# Side-chain preferences of a minibinder against a DUF1330 domain-containing protein

## Sequences and binding site

The target is a DUF1330 domain-containing protein, possibly a single domain of it: MPAYVIGQVEVTDPETFAKYGAQVPATIEQYGGRYLVRGGATEAIEGDWAPPRVVVLEFPTMEQLKKWYYSEEYKPLIALRQQSAKTQLSFVEGYIPS

The starting design is an 84-residue minibinder: DIMLAKRLLAEIRMLDIIIDRYYGILRYLWNKYKASSSPKEKKAIYKEINEKLNEAEPIQDAIMRRERLLERVRAALSGKSSSQ

The two are predicted to dock like this:
């Protein structure tokens, strides 16, 4: 069952965030994940939800997603992200139609 | 070895140009974003910032290579006395 990180990111210090952004993809790949959305343009169609930056990551399982998030590789990058952006993240279980 | 150090320093200067240009563009866009009072203009600038942020991986690679080259420069000059 695939699992997803869905995040809303408001970058407040782009130079610092760039250092985070450069390092994080390798940690994601190491745990079998990949970006599906990485700051692509957003448009509010119904309601007023159009965050400045949206990220969507896909992992093979929720277990792999959590191993990545709490890993020695990613954990130090959390501080770098939080000092350079306002973020809201959720872990979301995927759906595979039968 | 002075000749090796000179060659390595030339490469470091090329890497510095690339790195400085990237962060200069980010700084320019951020200052433009902060200075704008138009919501439409701010959204357009933020889109450019988002695109530039996704280009950071090669810049980090350049920074890491620059640091390794600096170590080699120091090694190449290790036969000289230092006040450090």
């Amino acid at each position: 069952m695939p699992a997803y990180v869905i995040g809303q990111v408001e970058v407040t210090d782009p130079e610092t965030f760039a250092k985070y952004g450069a390092q994080v993809p390798a940690t994601i790949e190491q745990y079998g994940g990949r970006y599906l959305v990485r700051g692509g343009a957003t448009e509010a169609i119904e309601g007023d939800w159009a965050p400045p930056r949206v990220v969507v990551l896909e992992f093979p399982t929720m277990e792999q997603l959590k191993k990545w998030y709490y890993s020695e590789e990613y954990k130090p990058l959390i501080a770098l992200r939080q000092q350079s952006a306002k973020t809201q993240l959720s872990f979301v279980e995927g759906y595979i139609p039968s | 070895d002075i000749m090796l150090a000179k060659r390595l320093l030339a490469e470091i200067r090329m890497l510095d140009i690339i790195i400085d240009r990237y962060y200069g563009i980010l700084r320019y866009l951020w200052n433009k974003y902060k200075a704008s009072s138009s919501p439409k203009e701010k959204k357009a600038i933020y889109k450019e910032i988002n695109e530039k942020l996704n280009e950071a991986e090669p810049i980090q690679d350049a920074i890491m290579r620059r640091e390794r080259l600096l170590e080699r420069v120091r090694a190449a000059l290790s036969g000289k006395s230092s006040s450090q």

All structures and outcomes described here are predictions from a structural model, and none has been verified by experiment.

The site combines a helical face of the target, including Pro14, Glu15, Phe17, Ala18, Ala22 and Pro25, with neighboring strands and loops that carry Val11, Thr12, Arg38, Pro52 and Arg53. Binder helix 1 lies against the region from Thr12 to Ala18. Binder helix 2 runs along the helical face and also reaches the strands, where it forms hydrogen bonds and a salt bridge.

Each design is compared with the parent sequence, meaning the best design up to that point. Edits always refer to binder positions.

## The target's arginines, Pro14 and the binder surface

The first design carries N54H, in helix 2, and is computed to be unfavorable. Binder Asn54 hydrogen-bonds to the backbone of target Arg38, packs against that residue and also hydrogen-bonds to target Arg53. Histidine keeps only the backbone bond, and binder Leu53 loses contact with target Pro14. The bulkier ring probably fits between the arginines less well than the small amide.

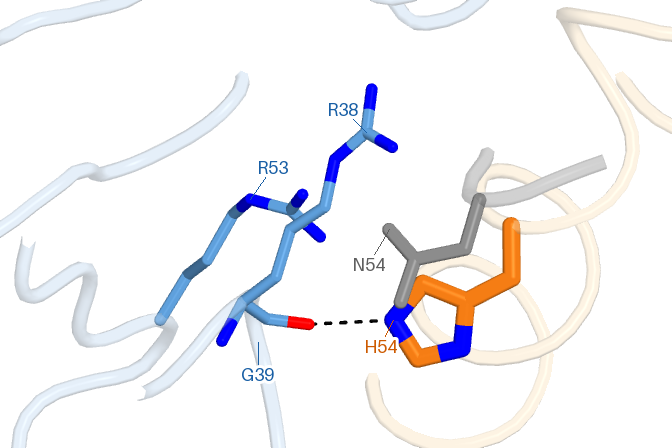
Close-up of N54H with target Arg38, Gly39 and Arg53, showing the old side chain in gray, the new one in orange and target residues in blue. In every panel, a dashed line is a polar contact in that particular model; the text goes by what most predictions agree on, which may be fewer bonds.

E11Q, in helix 1, leaves the prediction essentially unchanged. Neither glutamate nor glutamine makes a lasting contact with the target, so the charge removed appears to matter little to the interface. The parent sequence is retained.

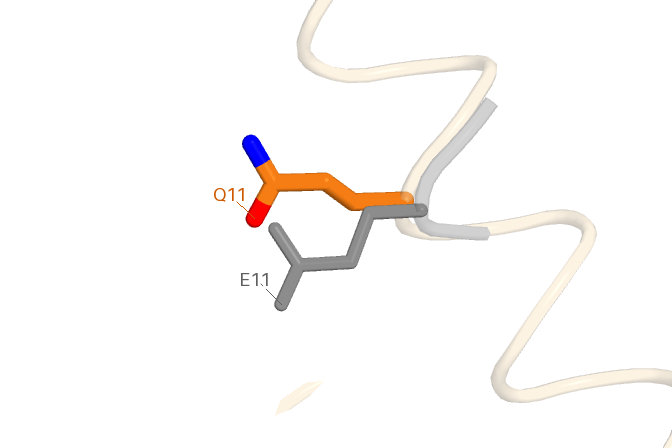
Close-up of E11Q, with no target residue near enough to be drawn.

With I49V, in helix 2, the predicted effect is neutral. Binder Ile49 rests against target Pro14, whereas valine, one carbon shorter, only grazes it. Binder Trp30 meanwhile gains contact with target Val11, which may offset the loss. The edit is not carried forward.

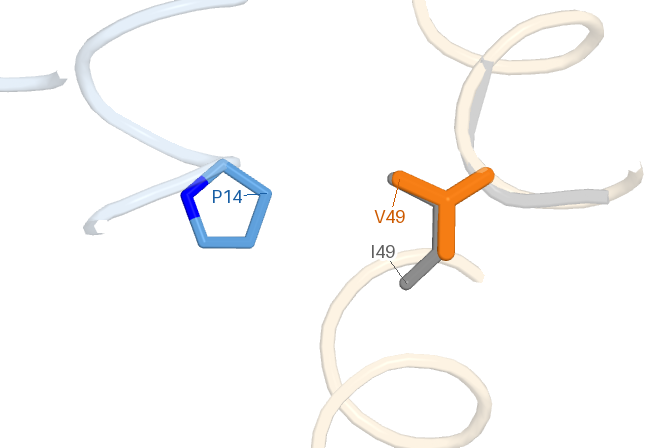
Close-up of I49V beside target Pro14.

## The helical face of the target

The E57W design underperforms in silico. Binder Glu57, in helix 2, lies against target Ala22 and Pro25 and forms a salt bridge with Arg38. Tryptophan touches target Pro25 and Ala26 but cannot pair with the arginine's positive charge. The large aromatic surface seems a poor exchange for that interaction.

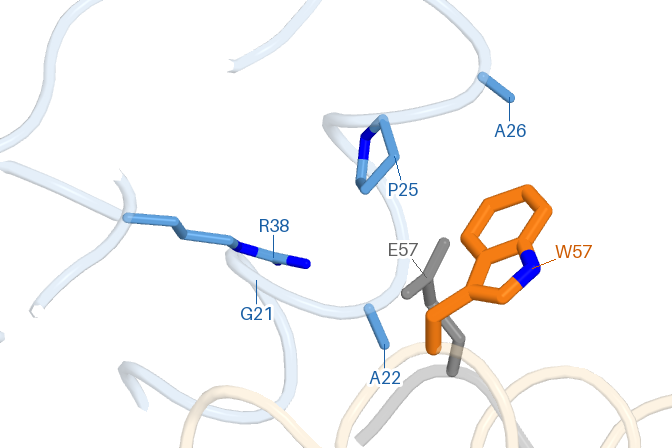
Close-up of E57W with target Gly21, Ala22, Pro25, Ala26 and Arg38.

L53I comes out level with the parent sequence and is not kept. Binder Leu53 sits in the middle of the helix 2 contact, against the nonpolar target residues Val11, Pro14, Phe17 and Ala18. Isoleucine, which branches closer to the backbone, retains Val11 and Phe17 only. Those contacts may be enough for a hydrophobic side chain of this size.

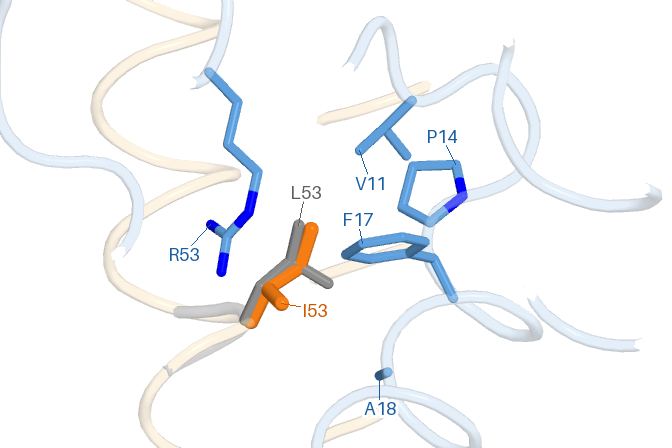
Close-up of L53I among target Val11, Pro14, Phe17, Ala18 and Arg53.

The predicted effect of Y22Q, in helix 1, is negative. The ring of binder Tyr22 covers target Ala18, while glutamine finds no stable partner. Elsewhere, binder Leu53, Asn54 and Ala56 lose their packing against target Pro14, Arg38 and Ala18, respectively. Binder Tyr23 gains target Lys19 and binder Gln60 gains target Gly21, but the design still falls short. The spread of these changes suggests that the ring helps set how the binder lies on the target.

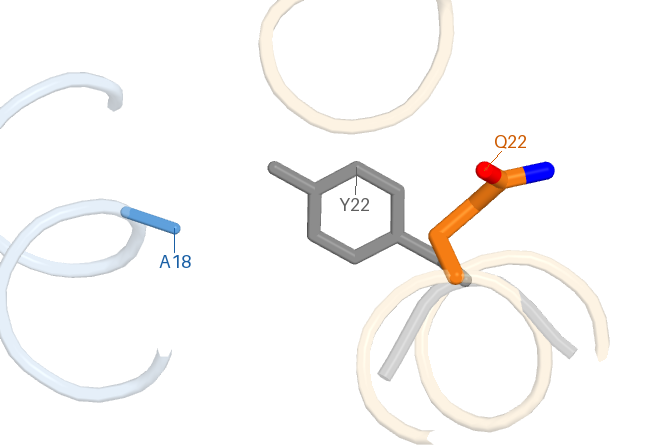
Close-up of Y22Q beside target Ala18.

E57L comes out behind in the prediction. Leucine merely brushes target Ala22, giving up the glutamate's packing against Pro25 and its salt bridge with Arg38. An aromatic and an aliphatic replacement thus fare alike, which points to the negative charge as the useful feature of binder position 57.

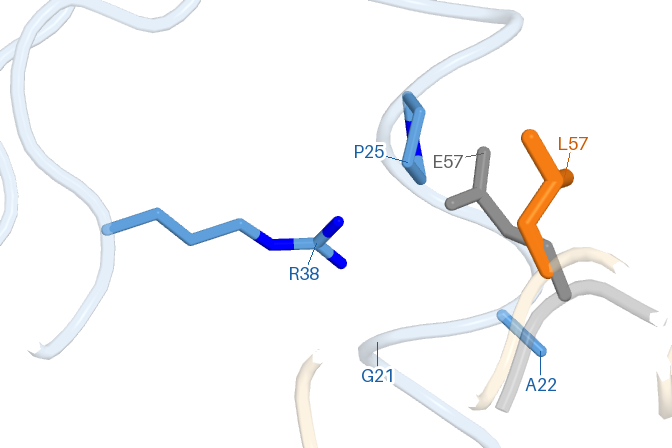
Close-up of E57L with target Gly21, Ala22, Pro25 and Arg38.

L26A, in helix 1, is computed to be unfavorable. Alanine still touches target Pro14, as leucine does, but the surrounding contacts rearrange. Binder Tyr23 takes over target Ala18 from Tyr22 and also reaches target Lys19. Binder Asn50 stops packing against target Arg53, and the backbone hydrogen bond made by binder Asn54 moves from target Arg38 to Gly39. A plausible reading is that a methyl group fills the space beside Pro14 less well than leucine does.

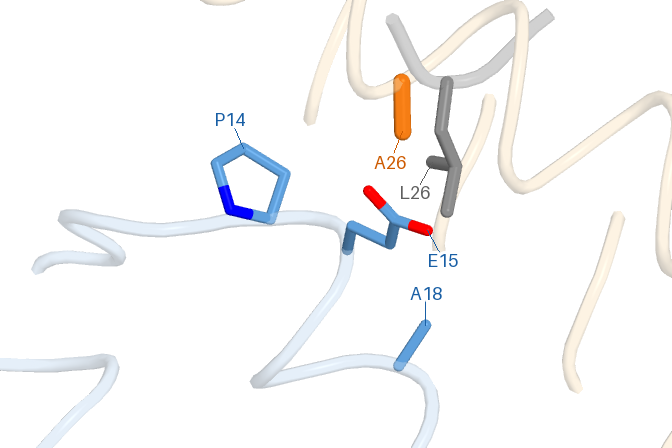
Close-up of L26A with target Pro14, Glu15 and Ala18.

## The strand around Val11 and the far end of binder helix 2

N50M, in helix 2, outperforms the parent sequence in silico. Binder Asn50 hydrogen-bonds to target Arg53 and to the backbone of Pro52. Methionine gives up these bonds, stays against Arg53 and extends to target Val11. Its flexible, nonpolar chain probably suits the valine and the aliphatic part of the arginine better than a short amide does.

Elsewhere, binder Tyr23 replaces Tyr22 on target Ala18 and reaches Lys19, binder Asn54 switches from the backbone of target Arg38 to that of Gly39, and binder Leu53 leaves target Pro14. Most of these shifts also accompany L26A, so they are unlikely to explain the gain by themselves. The N50M design becomes the parent sequence.

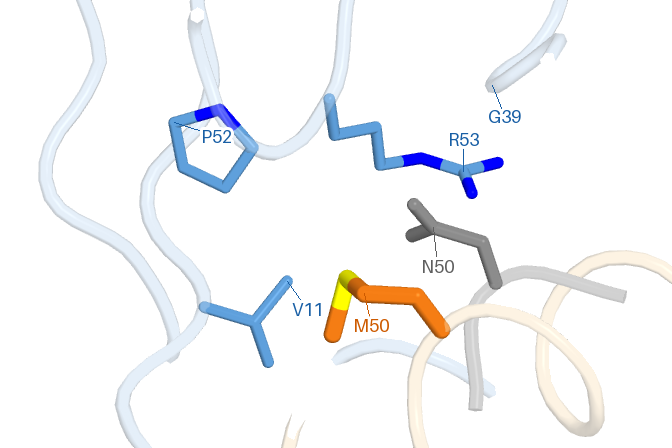
Close-up of N50M with target Val11, Gly39, Pro52 and Arg53.

A76I makes no appreciable difference to the prediction. The position lies near the end of helix 2, and neither side chain engages the target. Binder Asn54 loses some packing against target Gly39, at no evident cost. Alanine stays.

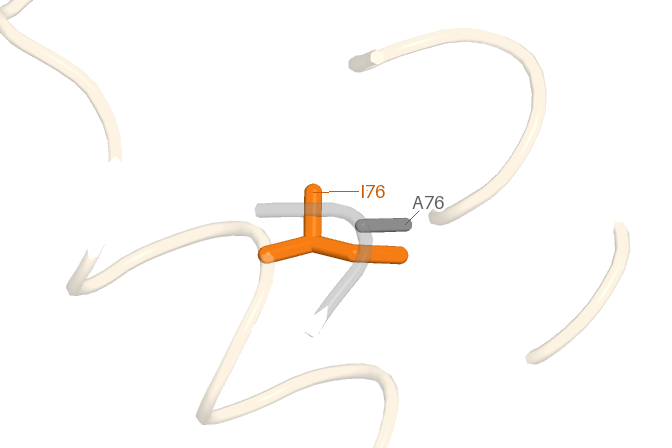
Close-up of A76I, with no target residue within drawing range.

For R74E, the computed result is also neutral, and the edit is dropped. It reverses a charge on helix 2, but neither residue holds a contact with the target, so no salt bridge across the interface is made or broken.

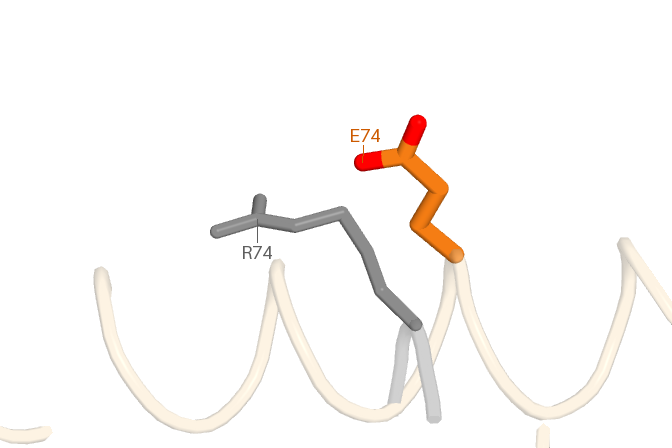
Close-up of R74E, with no target residue close enough to appear.

The R68Q design performs about as well as the parent sequence in silico. In this pose, binder Arg68 on helix 2 has no consistent target partner, and the uncharged glutamine has none either. Arginine is retained.

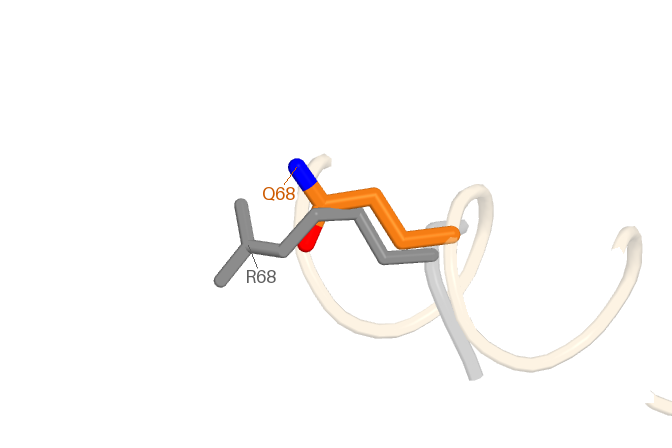
Close-up of R68Q, with no target residue near enough to be shown.

## The Pro14 to Ala22 patch and the binder's periphery

A56L, in helix 2, comes out ahead in the prediction. In the current parent sequence, binder Ala56 makes only glancing contact with target Arg38. Leucine lies across target Ala18, Gly21 and Ala22, while binder Asn54 loses its packing against target Gly39. Alanine and glycine leave a shallow, open patch on the target helix, and the larger nonpolar side chain likely covers it better. The parent sequence now carries N50M/A56L.

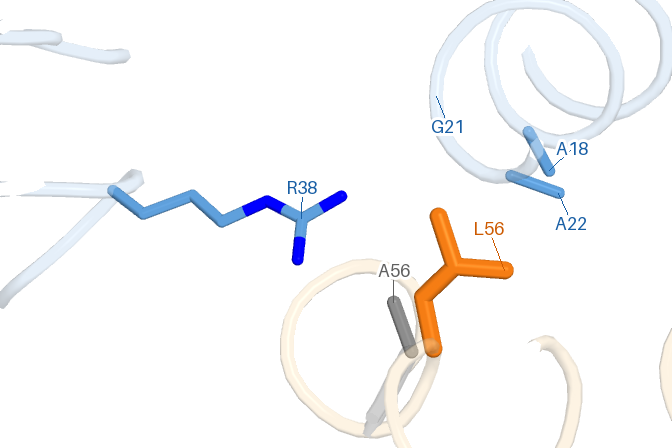
Close-up of A56L with target Ala18, Gly21, Ala22 and Arg38.

W30G, in helix 1, is computed to be roughly neutral. Binder Trp30 covers target Thr12 and Pro14, and glycine keeps only a faint contact with Pro14. Binder Met50 regains contact with target Arg53, but it is unclear whether that accounts for the loss of so large a side chain being tolerated. Tryptophan remains in the parent sequence.

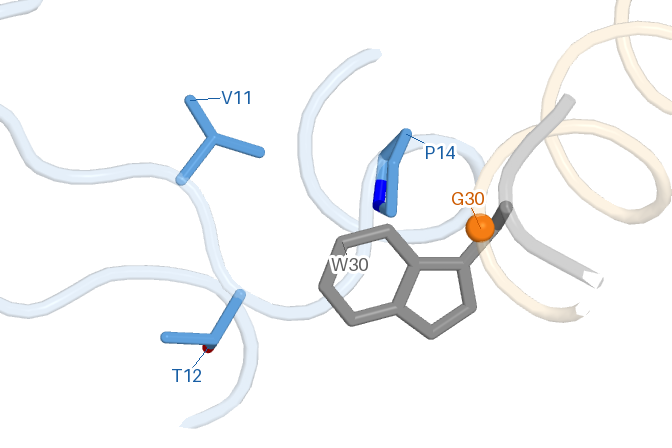
Close-up of W30G with target Val11, Thr12 and Pro14.

R68Q, now made on the N50M/A56L background, again has no clear predicted effect. Both side chains remain without a stable target contact, and the edit is not adopted.

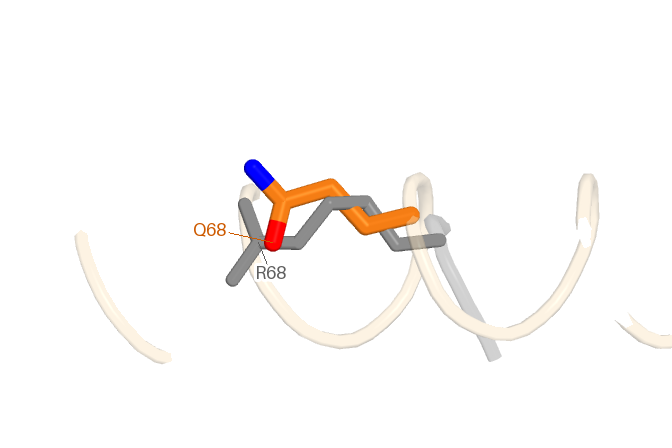
Close-up of R68Q, again with no target residue in drawing range.

The predicted effect of L26F is negative. Binder Leu26 contacts target Pro14 and Glu15, and phenylalanine keeps both while adding Ala18. The added contact brings no benefit, possibly because the rigid ring fits the space poorly. Since alanine is also unfavorable here, the position appears to prefer a side chain of intermediate size.

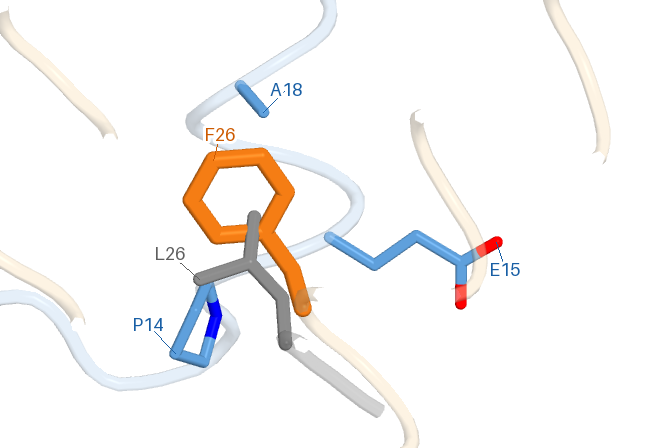
Close-up of L26F with target Pro14, Glu15 and Ala18.

L69A, in helix 2, is computed to be favorable. Neither leucine nor alanine holds a contact with the target, so any effect is indirect. Binder Glu57, whose salt bridge with target Arg38 has lapsed in the parent sequence, now packs against that arginine and forms salt bridges with both it and target Arg53. In exchange, binder Leu53 loses target Val11, binder Asn54 loses its hydrogen bond to target Arg53, and binder Leu56 loses target Ala18.

The stronger charge pairing may underlie the gain, in line with the other results at position 57, although the contacts do not reveal how the edit shifts the pose. The parent sequence becomes N50M/A56L/L69A.

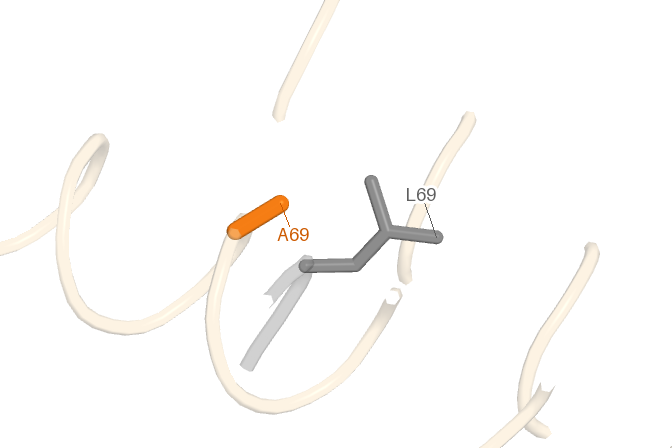
Close-up of L69A, with the old binder laid onto the new pose and no target residue near enough to be drawn.

K32R, in helix 1, comes out even in the prediction and is not kept. It exchanges one positive side chain for another at a position where neither engages the target.

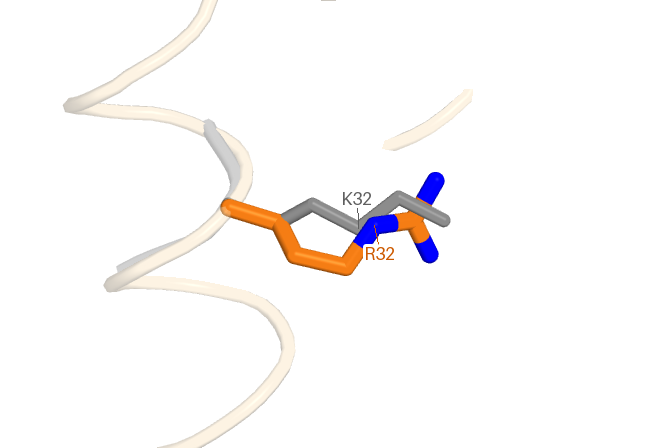
Close-up of K32R, with no target residue close enough to be shown.

## The assembled interface

The best design overall carries N50M/A56L/L69A: DIMLAKRLLAEIRMLDIIIDRYYGILRYLWNKYKASSSPKEKKAIYKEIMEKLNELEPIQDAIMRRERALERVRAALSGKSSSQ

It comes out far ahead of the starting design in the prediction, and its interface is modelled with confidence. Binder helix 1 covers target Thr12, Pro14, Glu15, Ala18 and Lys19. Helix 2 now engages more of the target along its length. Binder Gln60 hydrogen-bonds to the backbone of target Ala18, binder Asp61 pairs with target Arg38, and binder Met64 rests on target Pro25 and Ala26. Binder Arg68 forms a salt bridge with target Glu29, a contact absent from the backgrounds in which R68Q is neutral.

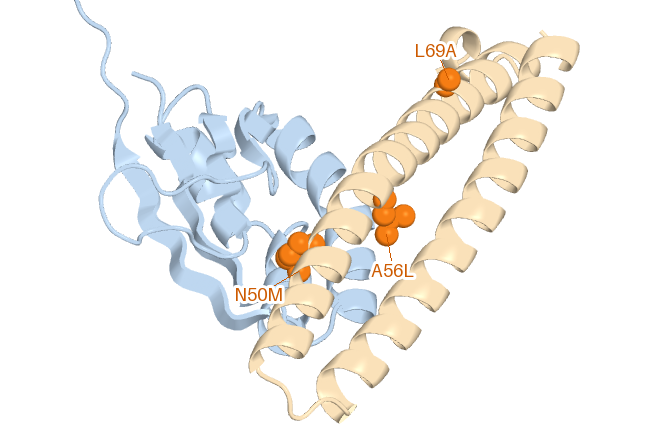
The whole final complex, with the target in pale blue, the binder in pale orange and the side chains that differ from the start as orange spheres.

## What the target wants from a binder

The predictions favor nonpolar side chains of moderate size over target Val11, Pro14, Phe17 and Ala18. On the binder, this means methionine at position 50, leucine at 26, and leucine or isoleucine at 53. Leucine is also favored over alanine at 56, although its contacts do not persist in the final pose.

Opposite target Arg38 and Arg53, the predictions favor negative charge, above all binder Glu57, with the small polar Asn54 bonding to the nearby target backbone. Binder Tyr23, Arg27 and Tyr46 also contribute to the modelled interface, by covering target Ala18, pairing with Glu15 and bonding to the Val11 backbone, respectively, but no edit tests them.

The changes to avoid, according to the predictions, are a hydrophobic residue at binder position 57, histidine at 54, alanine or phenylalanine at 26, and glutamine in place of Tyr22, at least in the starting pose. Positions 30 and 49 tolerate smaller side chains. Most edits away from the target are computed to be neutral, but the preference for alanine at 69 suggests that such a position can still influence how the interface forms.